User: The target is a nuclear transport factor 2 family protein from Bacteroidota.

Target sequence: MGKYILLSLMLISFNLKSQELINSVEKQGVHDVIIKLFDGMRAGDSSMVHSVFSDDVRMYTSAENSEGNIVIKKGDLQAFLNAVGTPHDDIWDEKIWNTKVDVEMGVAQVWTDYAFYIGDKFSHCGIDAFQLIEQNGWKIIQLIDTRKKVNCEKPK

Starting binder: QKPKAKIGGSFMFAEMYYRVLELAKENGLDLKETRKKFNEFMEKEGTIIDLSAKEILELVKKQ

Co-folded model of the target and the binder:
Amino acid sequence: MGKYILLSLMLISFNLKSQELINSVEKQGVHDVIIKLFDGMRAGDSSMVHSVFSDDVRMYTSAENSEGNIVIKKGDLQAFLNAVGTPHDDIWDEKIWNTKVDVEMGVAQVWTDYAFYIGDKFSHCGIDAFQLIEQNGWKIIQLIDTRKKVNCEKPK
Amino acid sequence: QKPKAKIGGSFMFAEMYYRVLELAKENGLDLKETRKKFNEFMEKEGTIIDLSAKEILELVKKQ
């Protein structure tokens, strides 16, 4: 009688560890897609950047206007891709930290602090918020970002 | 001291960069100089979210 309870607890524990490993691998796969986006931007590789987006991705930015009001502007995927592929004198370098990844049943979200640099010169920072689906690899279906005006850390 | 950079996220910066440079090309402006001035303008100005690519190009030219 007691040995069946212990055996059941061991099997449940083994299954929980297996699920944790699978979840960790999926989270890494999602994180790698986000890193690929930024690597594509650094490389000026519009094909690499395009590969991480769904073709019907929704892109928005939240920022203060000249009157101090928060406004939402819709971005355009093709214009962004064209920009990445257009020659520029300095590397577009987005760095991220405090990155949180959640994954369940082919759905993911990523919430991260970011700072954007033009070459070694700080430009702006904020939050990147991503939603992804698994469609022959993880694809970004929505990207919303913000910026912090006065609490941005700048490199020395 | 003028306002800090106040643009939306990286993709909005990139989109505006592309549109401004396309307008500069159409107007026969020096693209290398325009890129440099655009980056300087975006670093200094905090209110571009309200502006069109044409308006930004005119401000960039005045620098």

Advisor: Every structure and outcome here is a computed prediction, with nothing measured in a lab.

User: What does Lys6Pro/Ile48Glu do? In the binder's loops, Lys6 grazes target Glu64 and Ile48 has no steady partner.

Advisor: It ranks higher and becomes the current lead. Pro6 makes a backbone hydrogen bond to target Arg147 and rests on Lys149, while Glu48 hydrogen-bonds to target Ser66. Either substitution may help anchor its loop.

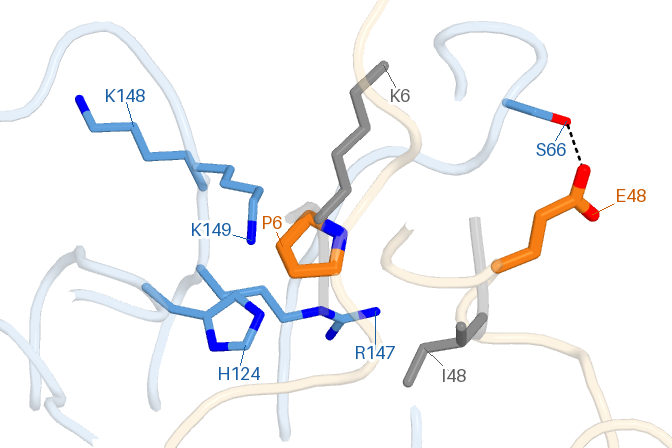
Lys6Pro/Ile48Glu near target Ser66, Arg147 and Lys149, with old side chains gray, new ones orange and target residues blue. Here and below, any dashes link polar atoms that lie close in one sampled model; some don't hold up in repeat predictions, and the text doesn't count them.

User: And Ala5Gly/Tyr17Phe? Loop residue Ala5 has no lasting contact; Tyr17, in helix 1, lies against target Thr86, His88 and Trp92 and hydrogen-bonds to Pro87's backbone.

Advisor: Computed binding goes up, and both carry forward. Phe17 keeps the packing without the hydrogen bond, suggesting the ring is what counts. Gly5 brushes target Arg147 and Lys149 and may also contribute.

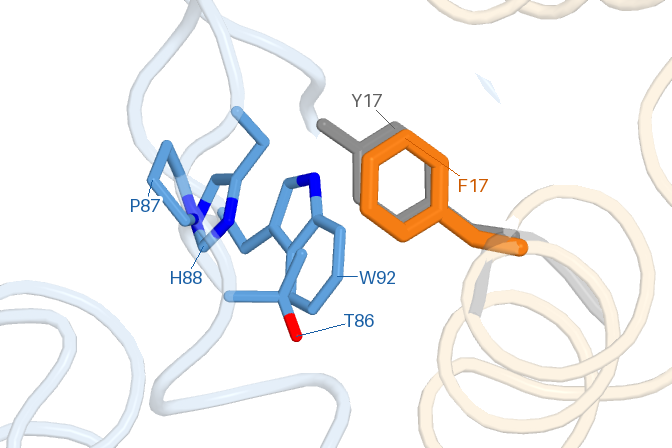
Tyr17Phe beside target Thr86, Pro87, His88 and Trp92.

User: What about Pro6Lys/Phe17Tyr, with Pro6 bonded to target Arg147 and Phe17 against target Thr86, His88 and Trp92?

Advisor: This ranks lower. Lys6 adds a hydrogen bond to target Ser123, and Tyr17 regains target Pro87 but leaves Thr86. Proline's rigidity or phenylalanine's fit may outweigh those bonds.

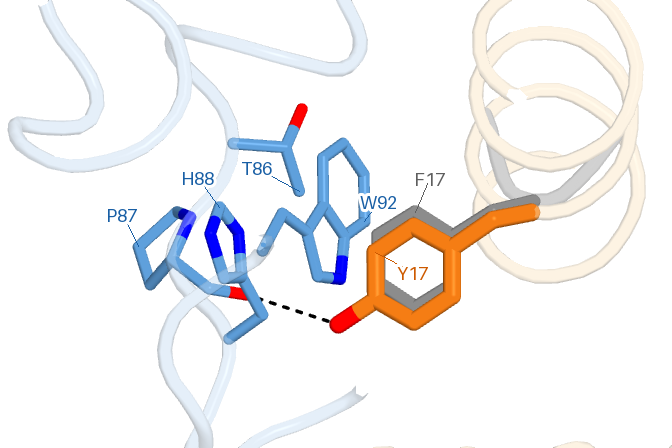
Phe17Tyr beside target Thr86, Pro87, His88 and Trp92.

User: Ser10Asn/Glu48Thr? Ser10, in helix 1, hydrogen-bonds to target Glu94 and His124 and touches Phe116; Glu48 holds target Ser66.

Advisor: Computed binding goes down sharply, and the binder shifts. Asn10 trades its bonds for one to target Asp145, and Thr48 loses target Ser66. Either loss could be responsible.

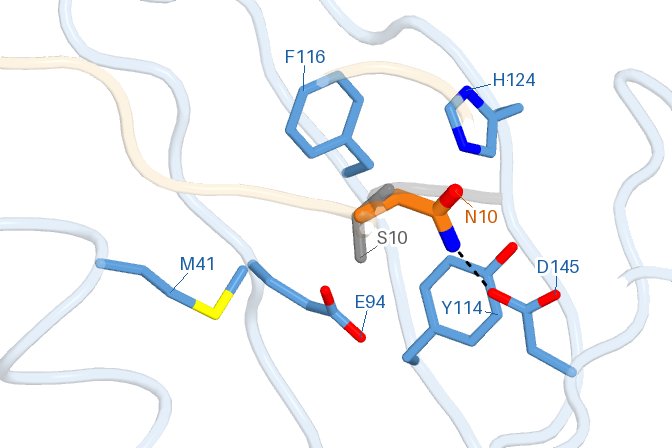
Ser10Asn among target Glu94, Phe116, His124 and Asp145.

User: How does Phe11Ser/Phe17Asp fare? Phe11, in helix 1, nestles among target residues including Met59, Tyr60, Phe80 and Leu143; Phe17 meets target Thr86, His88 and Trp92.

Advisor: It ranks far lower, with no reliable placement from which to read contacts. Replacing two aromatic rings with small polar groups probably strips out the interface's hydrophobic core.

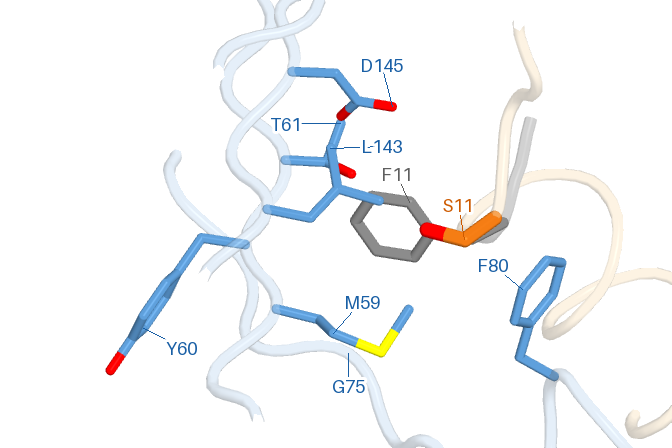
Phe11Ser with target Met59, Tyr60, Phe80 and Leu143.

User: Lys2Gln/Glu15Asn? Lys2 skims target Glu64 through Gly68; Glu15, in helix 1, touches target Gly75, Asp76 and Ala79, bonding to Asp76's backbone.

Advisor: The design ranks lower. Gln2 has no steady contact, and Asn15 keeps the bond but packs only against target Ala79. Its shorter reach may be the cost.

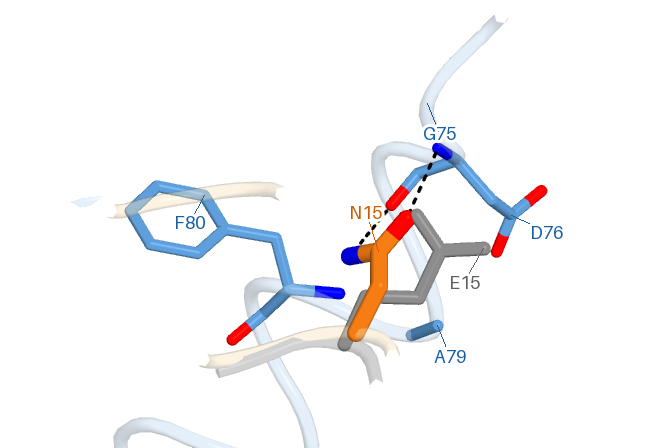
Glu15Asn near target Gly75, Asp76 and Ala79.

User: And Lys2Asn/Ser52Asn, both in loops? Lys2 skims that same stretch, and Ser52 has no steady partner.

Advisor: It ranks higher and becomes the current lead. Neither asparagine settles against the target, so the contacts leave the gain unexplained.

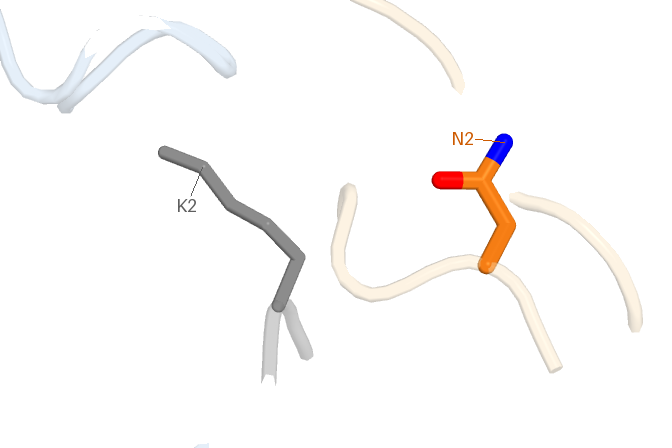
Lys2Asn, with the old binder overlaid on the new pose and no target residue close enough to draw.

User: Arg19Tyr/Arg35Lys? Arg19, in helix 1, forms a salt bridge with target Asp76, as does Arg35, in helix 2, with target Asp89.

Advisor: Computed binding goes down steeply. Tyr19 leans on target Ala79 and Lys35 bonds to target Pro87's backbone, apparently poor compensation for two lost bridges.

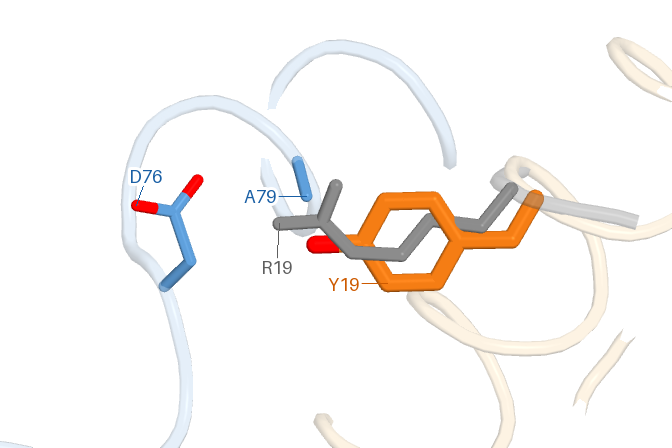
Arg19Tyr beside target Asp76 and Ala79.

User: What of Ile7Glu/Arg35Lys? Loop residue Ile7 grazes target Lys73 and Arg147, while Arg35 pairs with target Asp89.

Advisor: This ranks far lower. Glu7 gains a bridge to target Arg147, but Lys35 again swaps target Asp89 for Pro87, and several loop contacts vanish. Arginine's reach may matter, though Arg35Lys is not isolated.

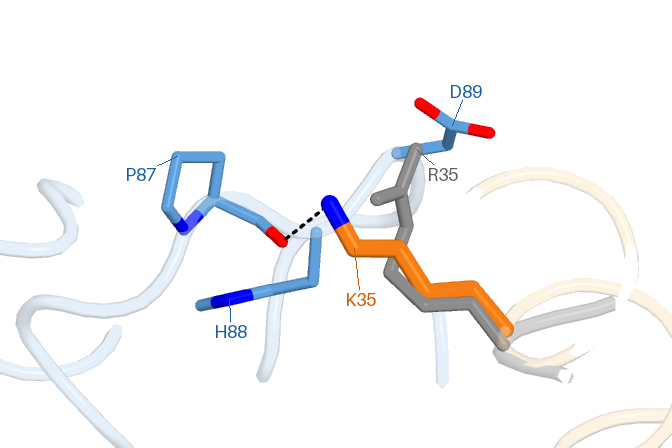
Arg35Lys near target Pro87, His88 and Asp89.

User: Met12Leu/Glu43Asp? Met12, in helix 1, rests on target Thr61 and Lys73; Glu43, in helix 2, bridges to target Lys121.

Advisor: The ranking is about level, so the current lead stays. Both conservative substitutions keep those contacts, which probably explains it, and Asp43 adds a backbone bond to target Lys149.

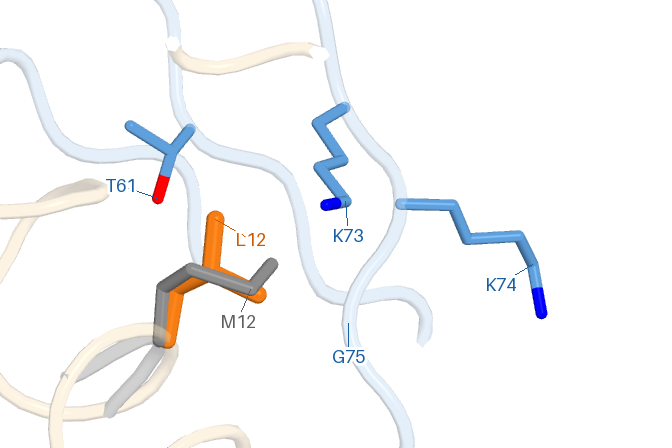
Met12Leu beside target Thr61 and Lys73.

User: And Met12Leu/Arg19Tyr, where Met12 touches target Thr61 and Lys73 and Arg19 pairs with target Asp76?

Advisor: It ranks far lower. Leu12 keeps its packing, but Tyr19 exchanges the bridge for contact with target Ala79. Since Leu12 is tolerated in the previous design, Arg19Tyr is the likely cause.

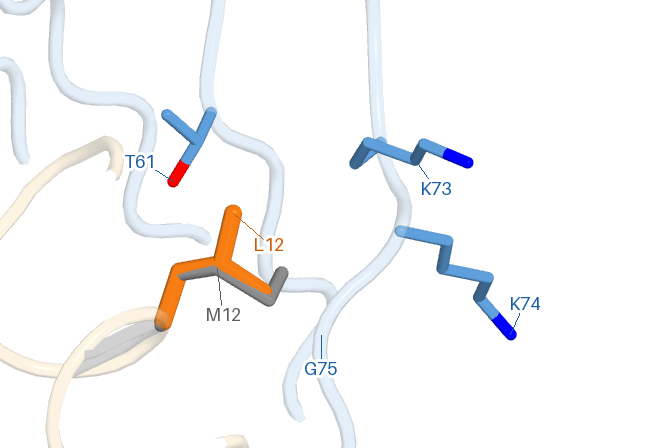
Met12Leu with target Thr61, Lys73, Lys74 and Gly75.

User: Glu43Asp/Leu51Asp? Glu43 pairs with target Lys121, and loop residue Leu51 makes a backbone bond to target Lys73.

Advisor: Computed binding goes far down. Asp43 keeps its bridge, but Asp51 loses the backbone bond, and binder Arg19 parts from target Asp76. With Asp43 tolerated earlier, the new charge at 51 probably unsettles the loop.

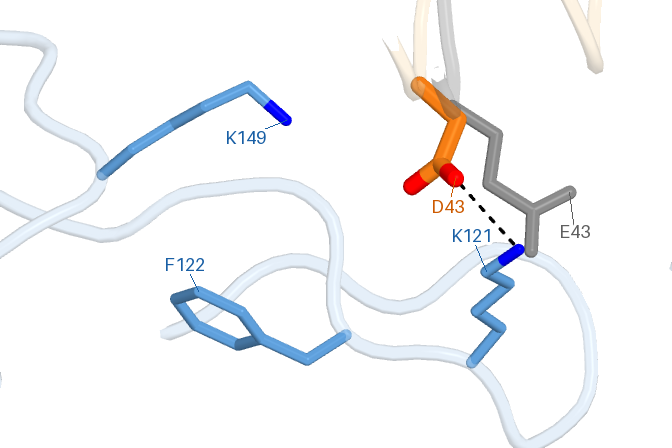
Glu43Asp near target Lys121 and Lys149.

User: How about Pro6Thr/Ser10Ile? Pro6 rests on target His124 and Arg147; Ser10 bonds to target Glu94 and His124.

Advisor: The design ranks much lower. Thr6 still bonds to target Arg147, while Ile10 presses on target Met41, Glu94 and Phe116 without serine's bonds. As with asparagine, a larger residue may not suit this spot, though losing proline could also matter.

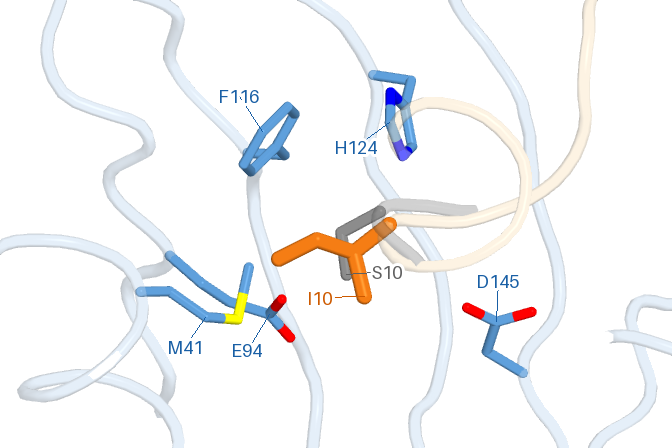
Ser10Ile among target Met41, Glu94 and Phe116.

User: Glu22Gln/Glu43Asp? Glu22, in helix 1, has no regular partner, and Glu43 pairs with target Lys121.

Advisor: Computed binding is essentially unchanged, and neither is kept. Gln22 stays free, and Asp43 bridges to both target Lys121 and Lys149, suggesting either acid serves.

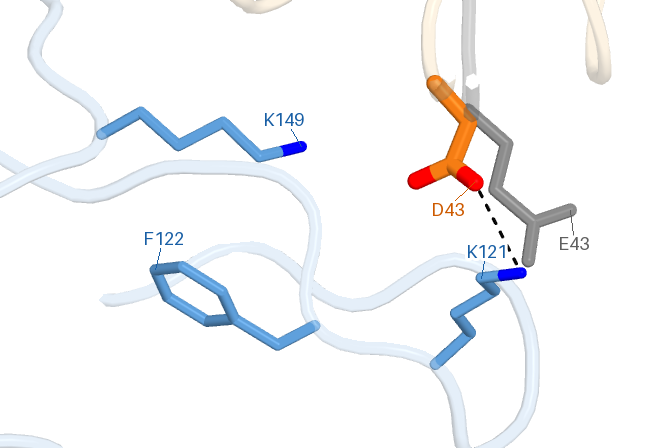
Glu43Asp with target Lys121, Phe122 and Lys149.

User: What does Glu15Tyr/Arg19Ala do? Glu15 lies along target Gly75, Asp76 and Ala79, and Arg19 bridges to that same Asp76.

Advisor: It ranks far lower, and no dependable pose emerges. Changing both partners of target Asp76 plausibly loosens helix 1's hold.

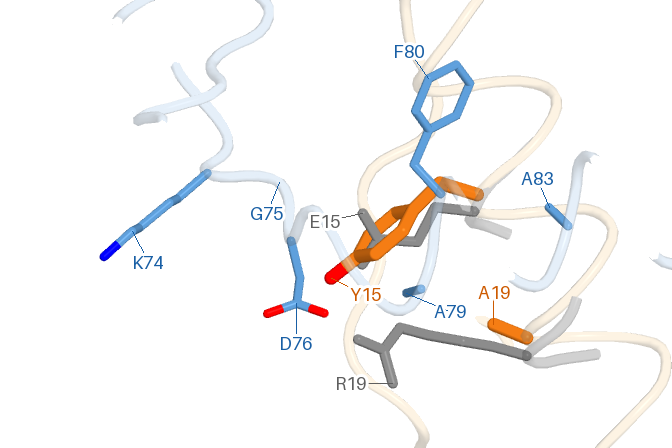
Glu15Tyr/Arg19Ala with target Gly75, Asp76 and Ala79.

User: Lys4Glu/Gly8Ala? In the binder's opening loop, Lys4 brushes target Arg147 and Lys149, and Gly8 grazes target Thr61, His124 and Arg147.

Advisor: Computed binding goes down heavily. Glu4 has no steady contact, Ala8 meets target Thr61 and Lys73, and the binder shifts, its Pro6 losing the bond to target Arg147. The loop may need glycine's small size, although the charge reversal could contribute.

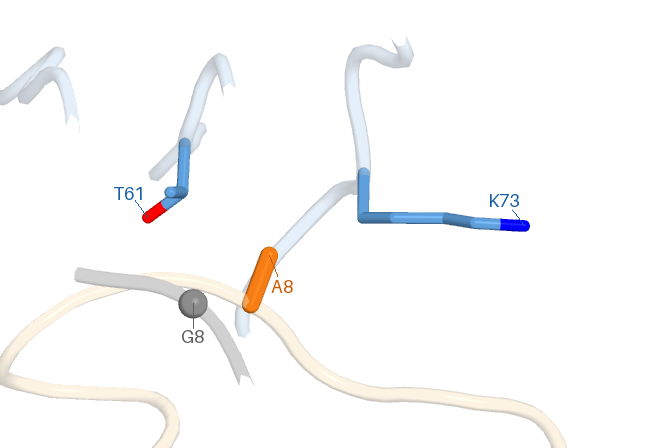
Gly8Ala near target Thr61 and Lys73, with the old binder overlaid on the new pose.

User: And Phe17Ile/Ile49Asp? Phe17 touches target Thr86, His88 and Trp92; loop residue Ile49 covers target Thr61, Ala63, Val71 and Lys73.

Advisor: This ranks far lower. Ile17 retains only target Trp92, and Asp49 leaves its patch, merely brushing target Ser66. Lost hydrophobic packing at either site is the likely reason.

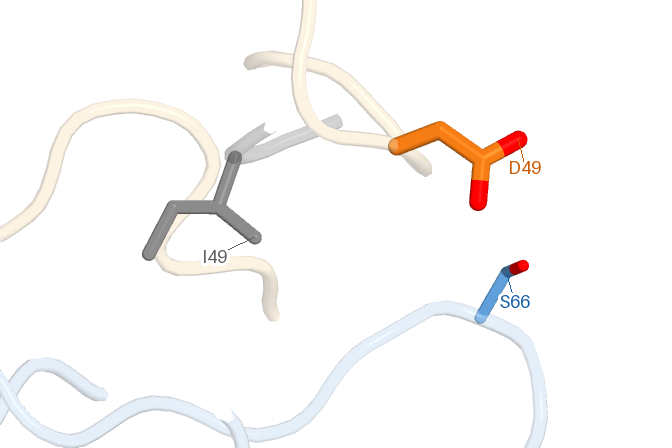
Ile49Asp near target Ser66, with the old binder overlaid on the new pose.

User: Which design is best overall, and what does this target want?

Advisor: The current lead, carrying Lys2Asn/Ala5Gly/Lys6Pro/Tyr17Phe/Ile48Glu/Ser52Asn, ranks far higher than the start.

Its sequence: QNPKGPIGGSFMFAEMFYRVLELAKENGLDLKETRKKFNEFMEKEGTEIDLNAKEILELVKKQ

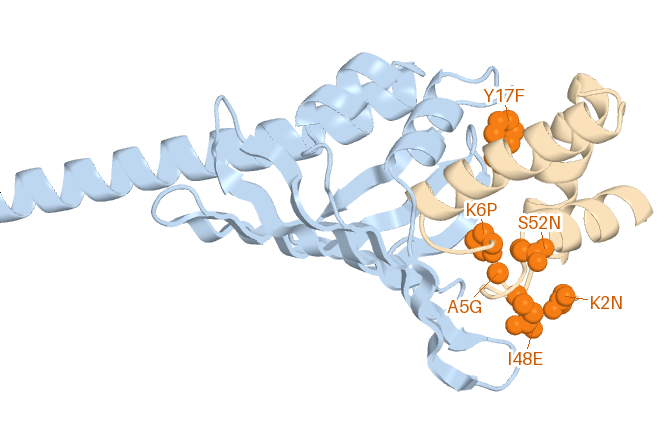
The final complex, with the target pale blue, the binder pale orange and side chains that differ from the start as orange spheres.

The predictions favor a hydrophobic face on helix 1: Phe11 against target Met59, Phe80 and Leu143, and Phe13, Ala14 and Phe17 around target Trp92. They also favor a small serine at 10 for target Glu94, Glu15 and Arg19 for target Asp76, and probably arginine at 35 for target Asp89. In the binder's loops, the preferred set is Pro6, Gly8, Glu48 by target Ser66, and nonpolar Ile49 and Leu51. Position 12 accepts methionine or leucine, and 43 either acid.

They disfavor designs with polar residues replacing binder Phe11, Phe17 or Ile49, extra bulk at 8 or 10, acids at 7 or 51, or broken arginine bridges. Because the substitutions come in pairs, each single-position preference remains an inference.